A site built from strands and helices poses a double chemical problem. Exposed backbone needs hydrogen-bond partners to replace the water it gives up, while nonpolar side chains need a surface of matching shape, and a single fold must supply both. Here the target is a transcriptional repressor from a Phycisphaeraceae bacterium, and its partner is a 92-residue minibinder. Every structure and binding effect described is computed, and none has been measured.

Target sequence: MNPEEARALFRSRDLRCTKQREEIYVALAASKSHPTAEELFTQVRSAEPGLSLATVYNTLETLEQCGLVRKLPSVDGKGPCRFDADVSAHVHLALPDGRILDLPRELAEPFLSALGETLRQRVEALTGEVVHRLSLHLTAHAETPPKGDFCASDDDAPASS

Starting binder, the initial running best: GRFANANAFFMIEFRSGGKIYRLYSGGENADFVREVAKDVLDELYDYMKELEKKIEKYSEEDQKIIKKVLEFLENIEKGRYSDEMLIIPLPQ

Predicted starting complex, target first:
Amino acid sequence: MNPEEARALFRSRDLRCTKQREEIYVALAASKSHPTAEELFTQVRSAEPGLSLATVYNTLETLEQCGLVRKLPSVDGKGPCRFDADVSAHVHLALPDGRILDLPRELAEPFLSALGETLRQRVEALTGEVVHRLSLHLTAHAETPPKGDFCASDDDAPASS
Amino acid sequence: GRFANANAFFMIEFRSGGKIYRLYSGGENADFVREVAKDVLDELYDYMKELEKKIEKYSEEDQKIIKKVLEFLENIEKGRYSDEMLIIPLPQ
Repeated sequence: MNPEEARALFRSRDLRCTKQREEIYVALAASKSHPTAEELFTQVRSAEPGLSLATVYNTLETLEQCGLVRKLPSVDGKGPCRFDADVSAHVHLALPDGRILDLPRELAEPFLSALGETLRQRVEALTGEVVHRLSLHLTAHAETPPKGDFCASDDDAPASS
Repeated sequence: GRFANANAFFMIEFRSGGKIYRLYSGGENADFVREVAKDVLDELYDYMKELEKKIEKYSEEDQKIIKKVLEFLENIEKGRYSDEMLIIPLPQ
């Protein structure tokens, strides 16, 4: 990923291009570690002395909302979310130390392609919704769900107060 | 299937109309989520076993990842606790 490619993606999403947004996105896209917002901030702050952690967080949220970034929840639901600029379909294994291993796209693609449209259609039939960015998350826990991002529907998201 | 008796946490996540929807194996749609998850796990396990049969053709790094994913799937199948989470993004 180079800065010109980042700007083209931002323009395609009607997102204002700023040097800070571009550097955050380019750094994320170059990362193989799926960093947290704090880890990414540490990576870019030397090149951007005026950068704040809040700006990194807000930028990542904006990029996630427009589909340029995928937010990956923590394994136990208590740790910070991790972020991935590769929004193409591939299989992730999130480890307890916070690392995320990827089944490489070349290995995962035949399986993911074979899952096909049927699964999306089943979810649409159940919910009555038009479904985008569908994913399945699995842990080898007892029936008690992990805390955090797995707790609630988006009806629990912050509303205007 | 192989995962018919799996008792693990499953969640389906998707977006619609600017909202995020999460369906849980312990929630209102538990039977649906478990059925979907077990179907997907059966397909993934079979696929990963095919990769394992030809494991030597892959790099050492890929071999480790293939084995790690299979180990996770076996933990789910056998009800063994694991601190790991598998995330399977499904095509549009």

## Candidate 1: Leu23→Ser and Leu86→Gln

Assuming the binder acquires Leu23→Ser and Leu86→Gln, the complex is predicted to be far less stable. Leu86, in the binder's third strand, rests against the target's Val91, Leu93 and Leu138 and pairs backbones with Leu138. Gln86 keeps none of this, and the pose shifts. In the second strand, serine gives up only Leu23's slight contact with the target. A polar amide in a nonpolar pocket is the likelier cause, although the changes are not tested separately.

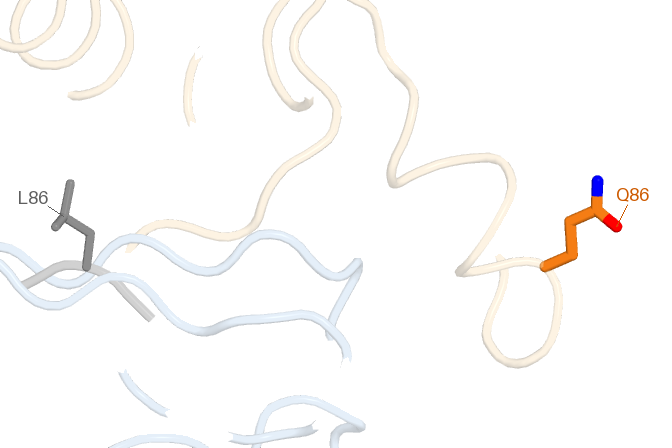
Leu86→Gln, with the old binder laid onto the new pose, the old side chain gray and the new one orange; target residues, blue in the close-ups, are too distant to be drawn here. Each close-up shows one of several predicted models, with close polar atoms joined by dashes; a bond that most other predictions lack is treated as absent in the text.

## Candidate 2: Met48→Asp and Tyr81→Val

On first assessment, Met48→Asp with Tyr81→Val seems to help predicted binding. In the binder's first helix, Asp48 gives up methionine's contact with the target's Leu103, which the binder's Val69 now touches. In a binder loop, Tyr81 lies against the target's His141, whereas Val81 only grazes it and Ala140. These reduced contacts do not explain the gain, and neither change can take sole credit. Both enter the running best.

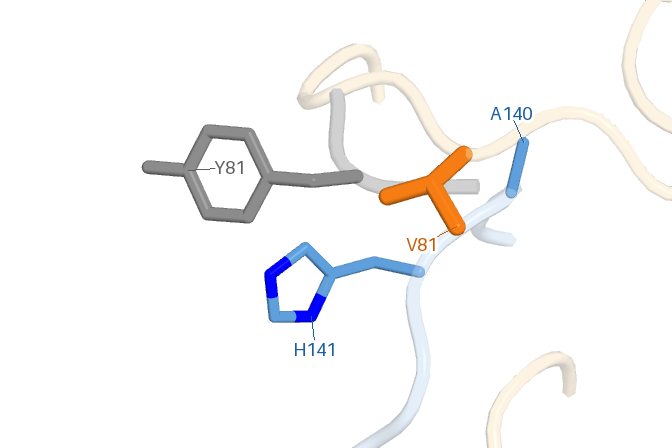
Tyr81→Val beside the target's Ala140 and His141.

## Candidate 3: Asn7→Asp

Incorporating Asn7→Asp is expected to leave affinity about the same. In the running best, this binder loop residue has no steady target contact, and aspartate merely brushes the target's His141 and Ala142. The charge probably remains in water, so it costs and gains little. The change is not kept.

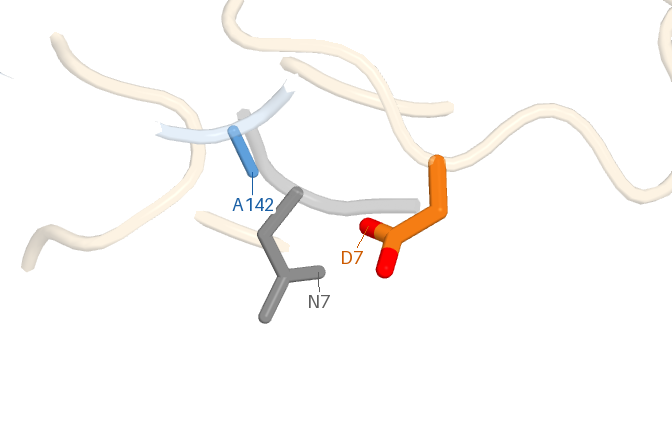
Asn7→Asp near the target's Ala142, with the old binder laid onto the new pose.

## Candidate 4: Ala8→His and Lys68→Phe

With Ala8→His and Lys68→Phe, the modelled complex is far less stable. Binder loop position 8 hardly touches the target in either form. In the second helix, Lys68 lies along the target's Leu95 and Leu101, whereas Phe68 meets Leu93 and Ala140. The pose shifts, and the binder's Phe72 loses the target's Leu93. The new ring may compete for that surface, though histidine could contribute. Neither change is kept.

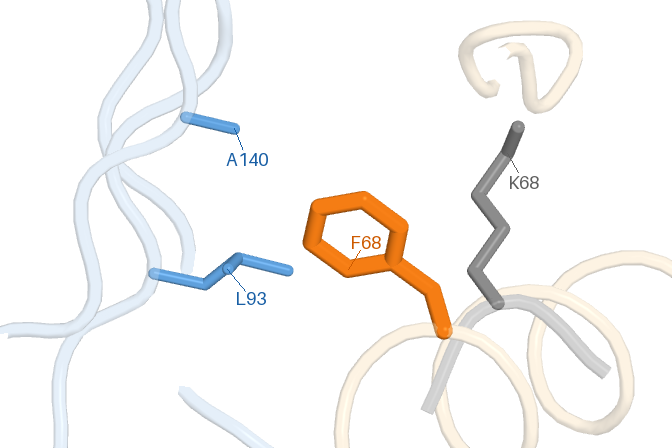
Lys68→Phe with the target's Leu93 and Ala140, the old binder laid onto the new pose.

## Candidate 5: Lys68→Tyr

Lys68→Tyr on its own seems to hurt predicted binding severely. Tyrosine also trades the target's Leu95 and Leu101 for Leu93. Again the pose shifts, and the binder's Phe72 loses the target's Leu93, along with Thr139. Both results suggest that a flexible chain fits here where a rigid ring disturbs its neighbors. The running best retains lysine.

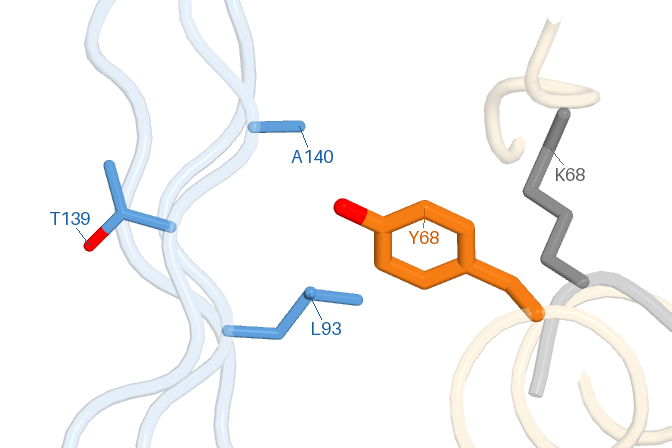
Lys68→Tyr with the target's Leu93, Thr139 and Ala140, the old binder laid onto the new pose.

## Candidate 6: Arg22→Ile

Introducing Arg22→Ile is predicted to reduce affinity sharply. Arg22, in the binder's second strand, only skims the target's Asp149 and Phe150, too little to explain so large an effect. The variant cannot be placed reliably on the target, so its contacts are unknown. Arginine stays.

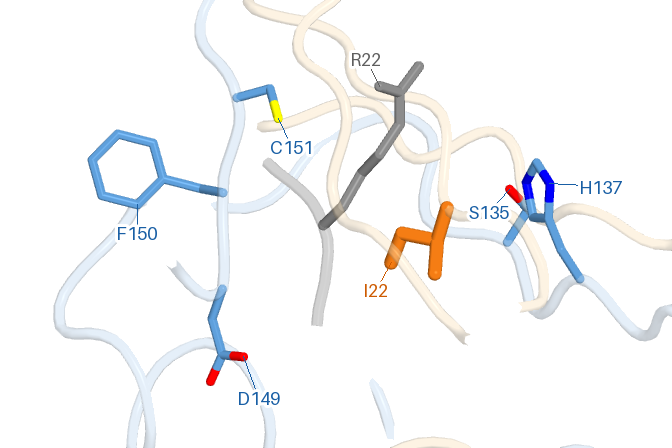
Arg22→Ile laid onto the earlier design's pose, near the target's His137, Asp149 and Phe150.

## Candidate 7: Pro89→Ser

If the binder acquires Pro89→Ser, the complex is predicted to be more stable. Proline, in the binder's third strand, makes only glancing contacts and has no backbone NH to donate. Ser89 forms a backbone hydrogen bond with the target's His90 and lies against Arg70, so freeing that NH plausibly extends the strand pairing. Elsewhere, the binder's Arg15 and Gly18 engage the target's Asp154. Serine joins the running best.

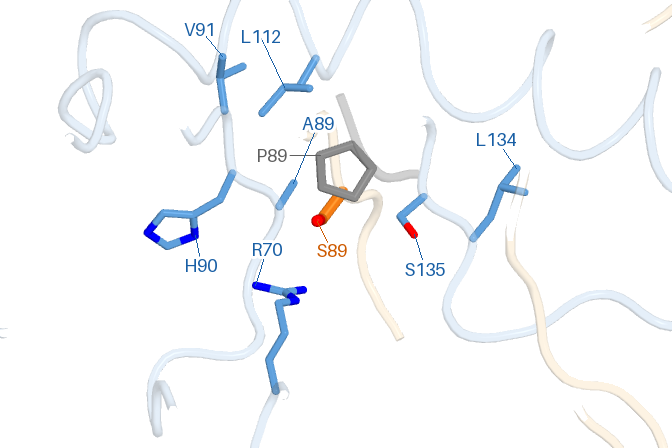
Pro89→Ser among target residues including Arg70, Ala89 and His90.

## Candidate 8: Glu84→Lys

Glu84→Lys appears neutral for predicted binding. Glutamate, in the loop before the binder's third strand, rests on the target's Leu95, and lysine adds Leu93. Tolerance of opposite charges suggests that the contact uses the aliphatic stem they share. The binder's links to the target's Asp154 disappear without a net penalty. Glutamate is retained.

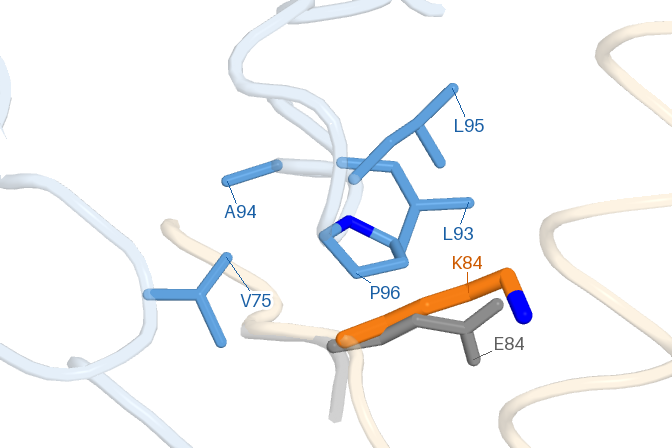
Glu84→Lys beside the target's Leu93, Leu95 and Pro96.

## Candidate 9: Ala8→Asn and Glu43→Met

Incorporating Ala8→Asn and Glu43→Met is not expected to alter affinity appreciably. Both original residues barely reach the target. Asn8, in a binder loop, hydrogen-bonds to the backbone of the target's Thr139, while Met43, in the first helix, covers its Phe111, Ala114 and Leu115. The chemistry is well matched, but losses at the target's Pro146, Ala152 and Asp154 may offset it. Neither change is kept.

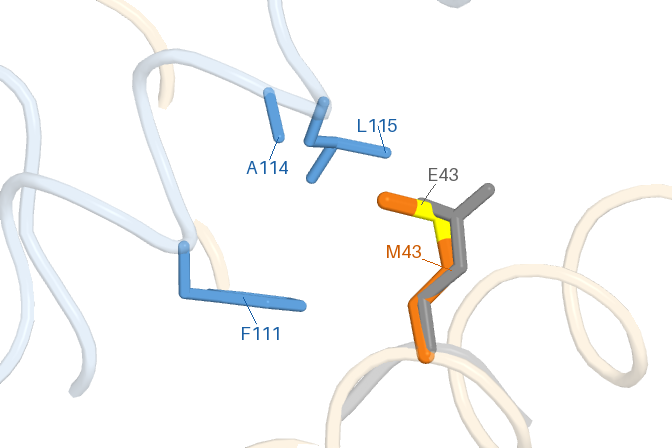
Glu43→Met beside the target's Phe111, Ala114 and Leu115.

## Candidate 10: Ile65→Tyr and Glu84→Trp

Given Ile65→Tyr and Glu84→Trp, the computed complex is less stable. In the binder's second helix, isoleucine touches the target's Asp102 and Leu103, while tyrosine spans Leu101, Leu103 and Pro104. Trp84 widens the binder loop's contact from the target's Leu95 to include Leu93 and Pro96. The broader contacts do not account for the loss, and neither ring can be singled out. The running best stands.

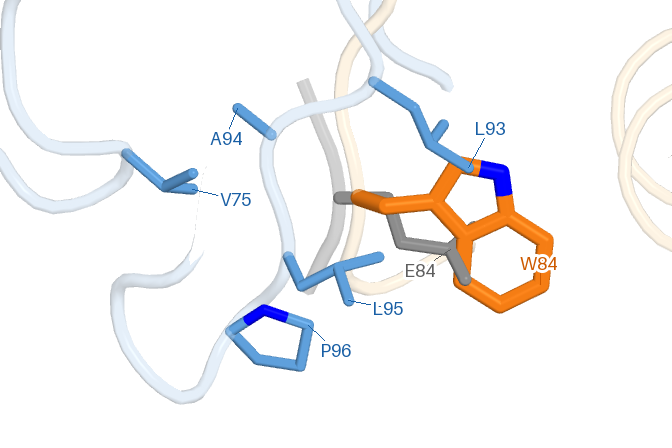
Glu84→Trp beside the target's Leu93, Leu95 and Pro96.

## Candidate 11: Ile12→Asn

Ile12→Asn seems to hurt predicted binding. Isoleucine, in the binder's first strand, lightly touches the target's Val123, Leu134 and Leu136, whereas asparagine makes no steady contact. The binder's Phe9 and Met11 also lose their backbone bonds to the target's Thr139 and His137. A nonpolar, β-branched residue probably holds this strand in place better than asparagine, a poor strand former. Isoleucine stays.

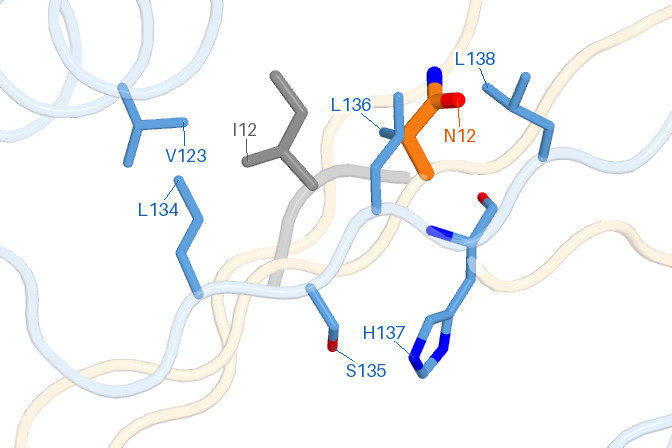
Ile12→Asn near the target's Val123, Leu134 and Leu136.

## Candidate 12: Ile76→Met

Introducing Ile76→Met should leave predicted affinity much as it is. Either side chain reaches from the binder's second helix to the target's Ala140. That small nonpolar contact apparently accepts a branched or an unbranched partner. The change is not carried forward.

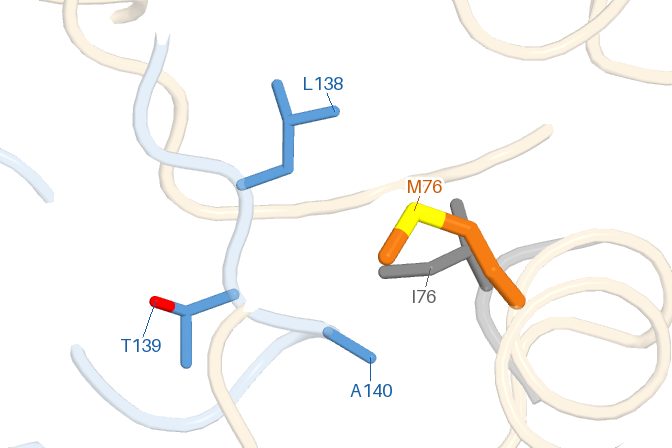
Ile76→Met near the target's Leu138, Thr139 and Ala140.

## Candidate 13: Phe32→Arg

Assuming the binder acquires Phe32→Arg, the complex is predicted to be less stable. Phenylalanine, in the binder's first helix, covers the target's Arg122, Val123 and Leu126, but arginine retains only Leu126. It likely suffers both from losing the flat nonpolar face and from bringing positive charge near the target's Arg122. The running best keeps phenylalanine.

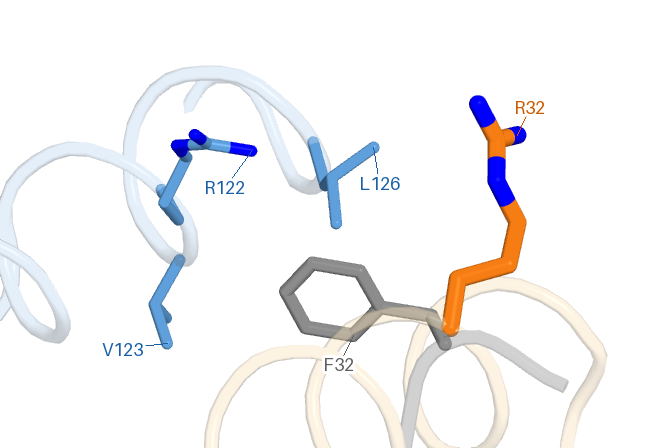
Phe32→Arg beside the target's Arg122, Val123 and Leu126.

## Candidate 14: Phe9→Pro and Arg15→Thr

Together, Phe9→Pro and Arg15→Thr appear to weaken predicted binding. Both lie in the binder's first strand. Pro9 retains backbone pairing with the target's Thr139 but exchanges Pro145 and Pro146 for His141, Ala142 and Glu143. Thr15 keeps its backbone bond to the target's His132 and removes a like charge near Arg133, but forfeits salt bridges to Glu64 and Asp154. Either change could be responsible, and neither is kept.

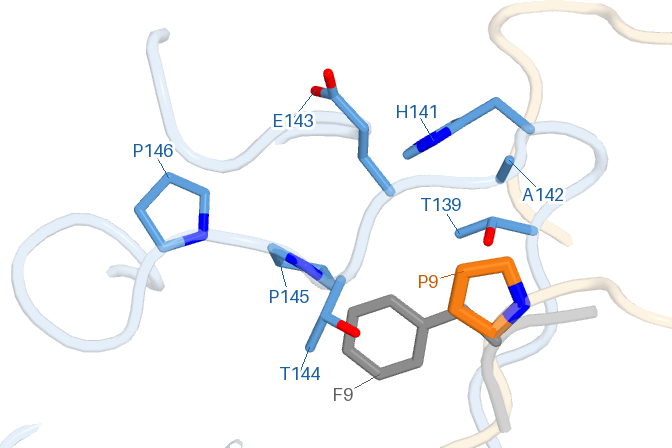
Phe9→Pro beside the target's Thr139 and the stretch from His141 to Pro146.

## Candidate 15: Val81→Ile

Incorporating Val81→Ile is predicted to make little difference to affinity. The binder loop's contact moves from the target's His141 to Ala142. An extra methylene seems simply to exchange one small contact for another, and valine remains.

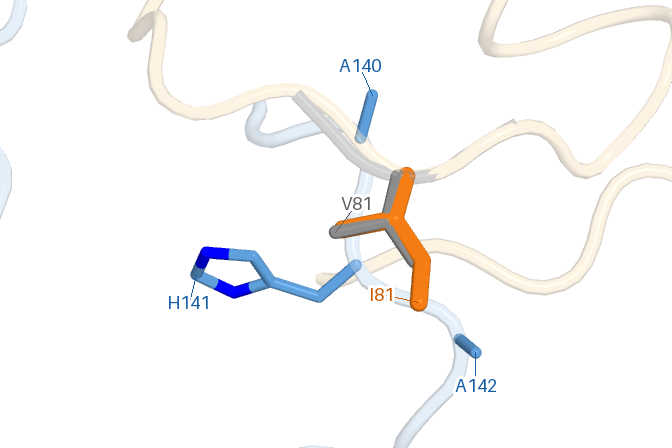
Val81→Ile beside the target's Ala140, His141 and Ala142.

## Candidate 16: Leu86→Ile and Ser89→Asp

With Leu86→Ile and Ser89→Asp in the binder's third strand, the modelled complex is less stable. Ile86 still holds the target's Leu138 but loses Val91 and Leu93. Asp89 preserves the backbone bond to the target's His90 and adds a salt bridge to Arg70 and a hydrogen bond to His92. Poorer packing may outweigh these polar gains, though the cost of desolvating aspartate cannot be excluded. Neither change is kept.

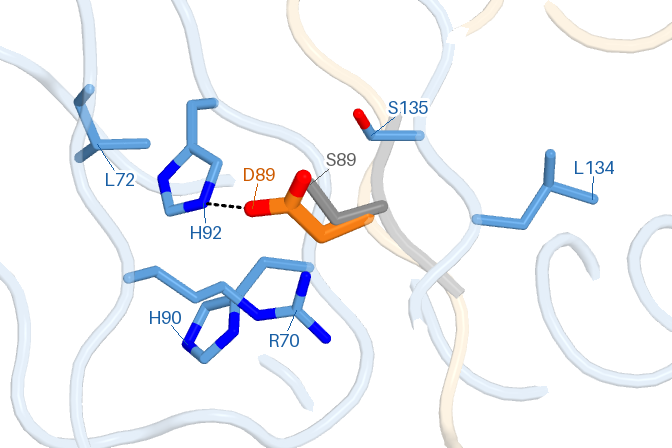
Ser89→Asp beside the target's Arg70, His90 and His92.

## Candidate 17: Phe10→Gln and Ile88→Met

The pairing of Phe10→Gln and Ile88→Met seems to hurt predicted binding. Gln10, in the binder's first strand, still touches the target's Leu138, but with a polar side chain. Met88, in the third strand, retains isoleucine's contacts with the target's Phe111 and Leu138 and also packs against Val91 and Leu136. Burying an amide or immobilizing a flexible methionine could each be costly. The running best is unchanged.

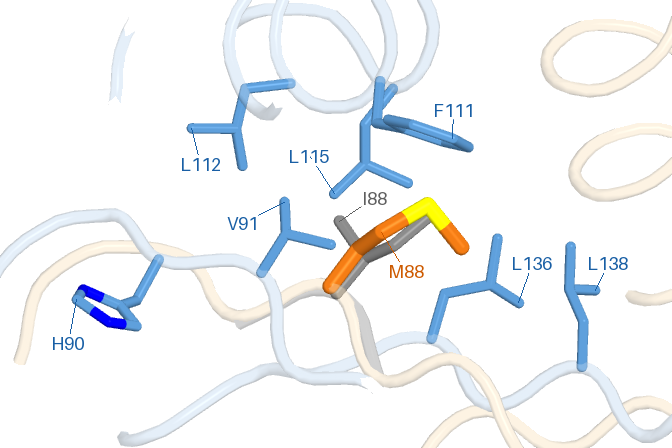
Ile88→Met among the target's Val91, Phe111, Leu136 and Leu138.

## Candidate 18: Phe32→Tyr

Introducing Phe32→Tyr is expected to leave affinity about level. Tyrosine loses the target's Val123 but still covers Arg122 and Leu126, and hydrogen-bonds to the backbone of Arg122. Since arginine here also loses Val123 and fares worse, the neutral aromatic ring seems the more important feature. The change is not kept.

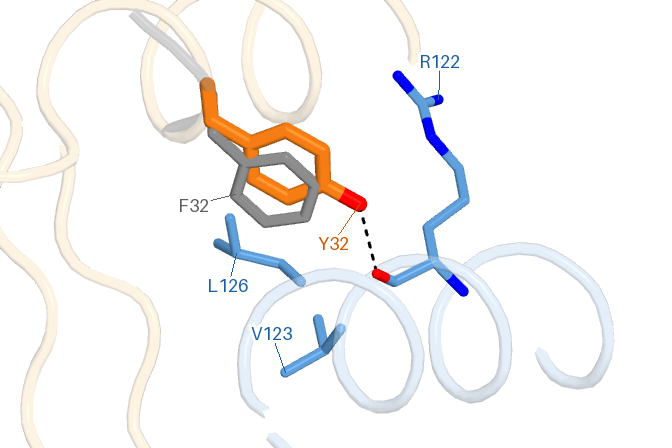
Phe32→Tyr beside the target's Arg122, Val123 and Leu126.

## The resulting design

The best design overall is candidate 7, carrying Met48→Asp, Tyr81→Val and Pro89→Ser. It is predicted to bind far better than the starting binder, and its interface is modelled with confidence.

Final sequence: GRFANANAFFMIEFRSGGKIYRLYSGGENADFVREVAKDVLDELYDYDKELEKKIEKYSEEDQKIIKKVLEFLENIEKGRVSDEMLIISLPQ

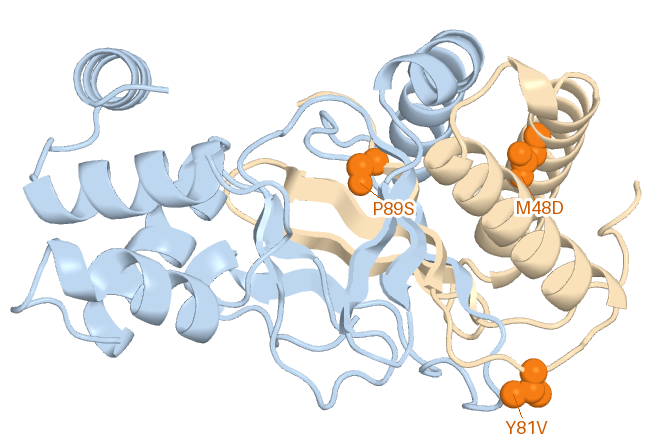
The whole final complex, with the target pale blue, the binder pale orange and the side chains that differ from the start as orange spheres.

The predictions favor a binder that satisfies the target's strand edges. Its first strand pairs along the target's His132 to Thr139, while its third pairs with His90, His92 and Ala94 on one side and Leu136 and Leu138 on the other. Binder position 89 does better with serine, which has a free backbone NH, than with proline.

Around this framework, the models favor keeping nonpolar side chains: the binder's Ile12 beneath its first strand, and Phe10, Leu86 and Ile88 around the target's Leu138, although evidence for those three comes from paired changes. Binder position 32 suits an aromatic ring against the target's Arg122 and Leu126. Flexible Lys68 and the lightly engaged Arg22 are best retained, as probably is Arg15 with its acidic partners. Binder positions 7, 76, 81 and 84 tolerate the single substitutions tried.

The predictions disfavor rings at binder position 68, arginine at 32, isoleucine at 22 and polar replacements among the nonpolar strand residues. Added contact alone is a poor guide at this site, where the favored designs preserve backbone pairing and the packing that supports it.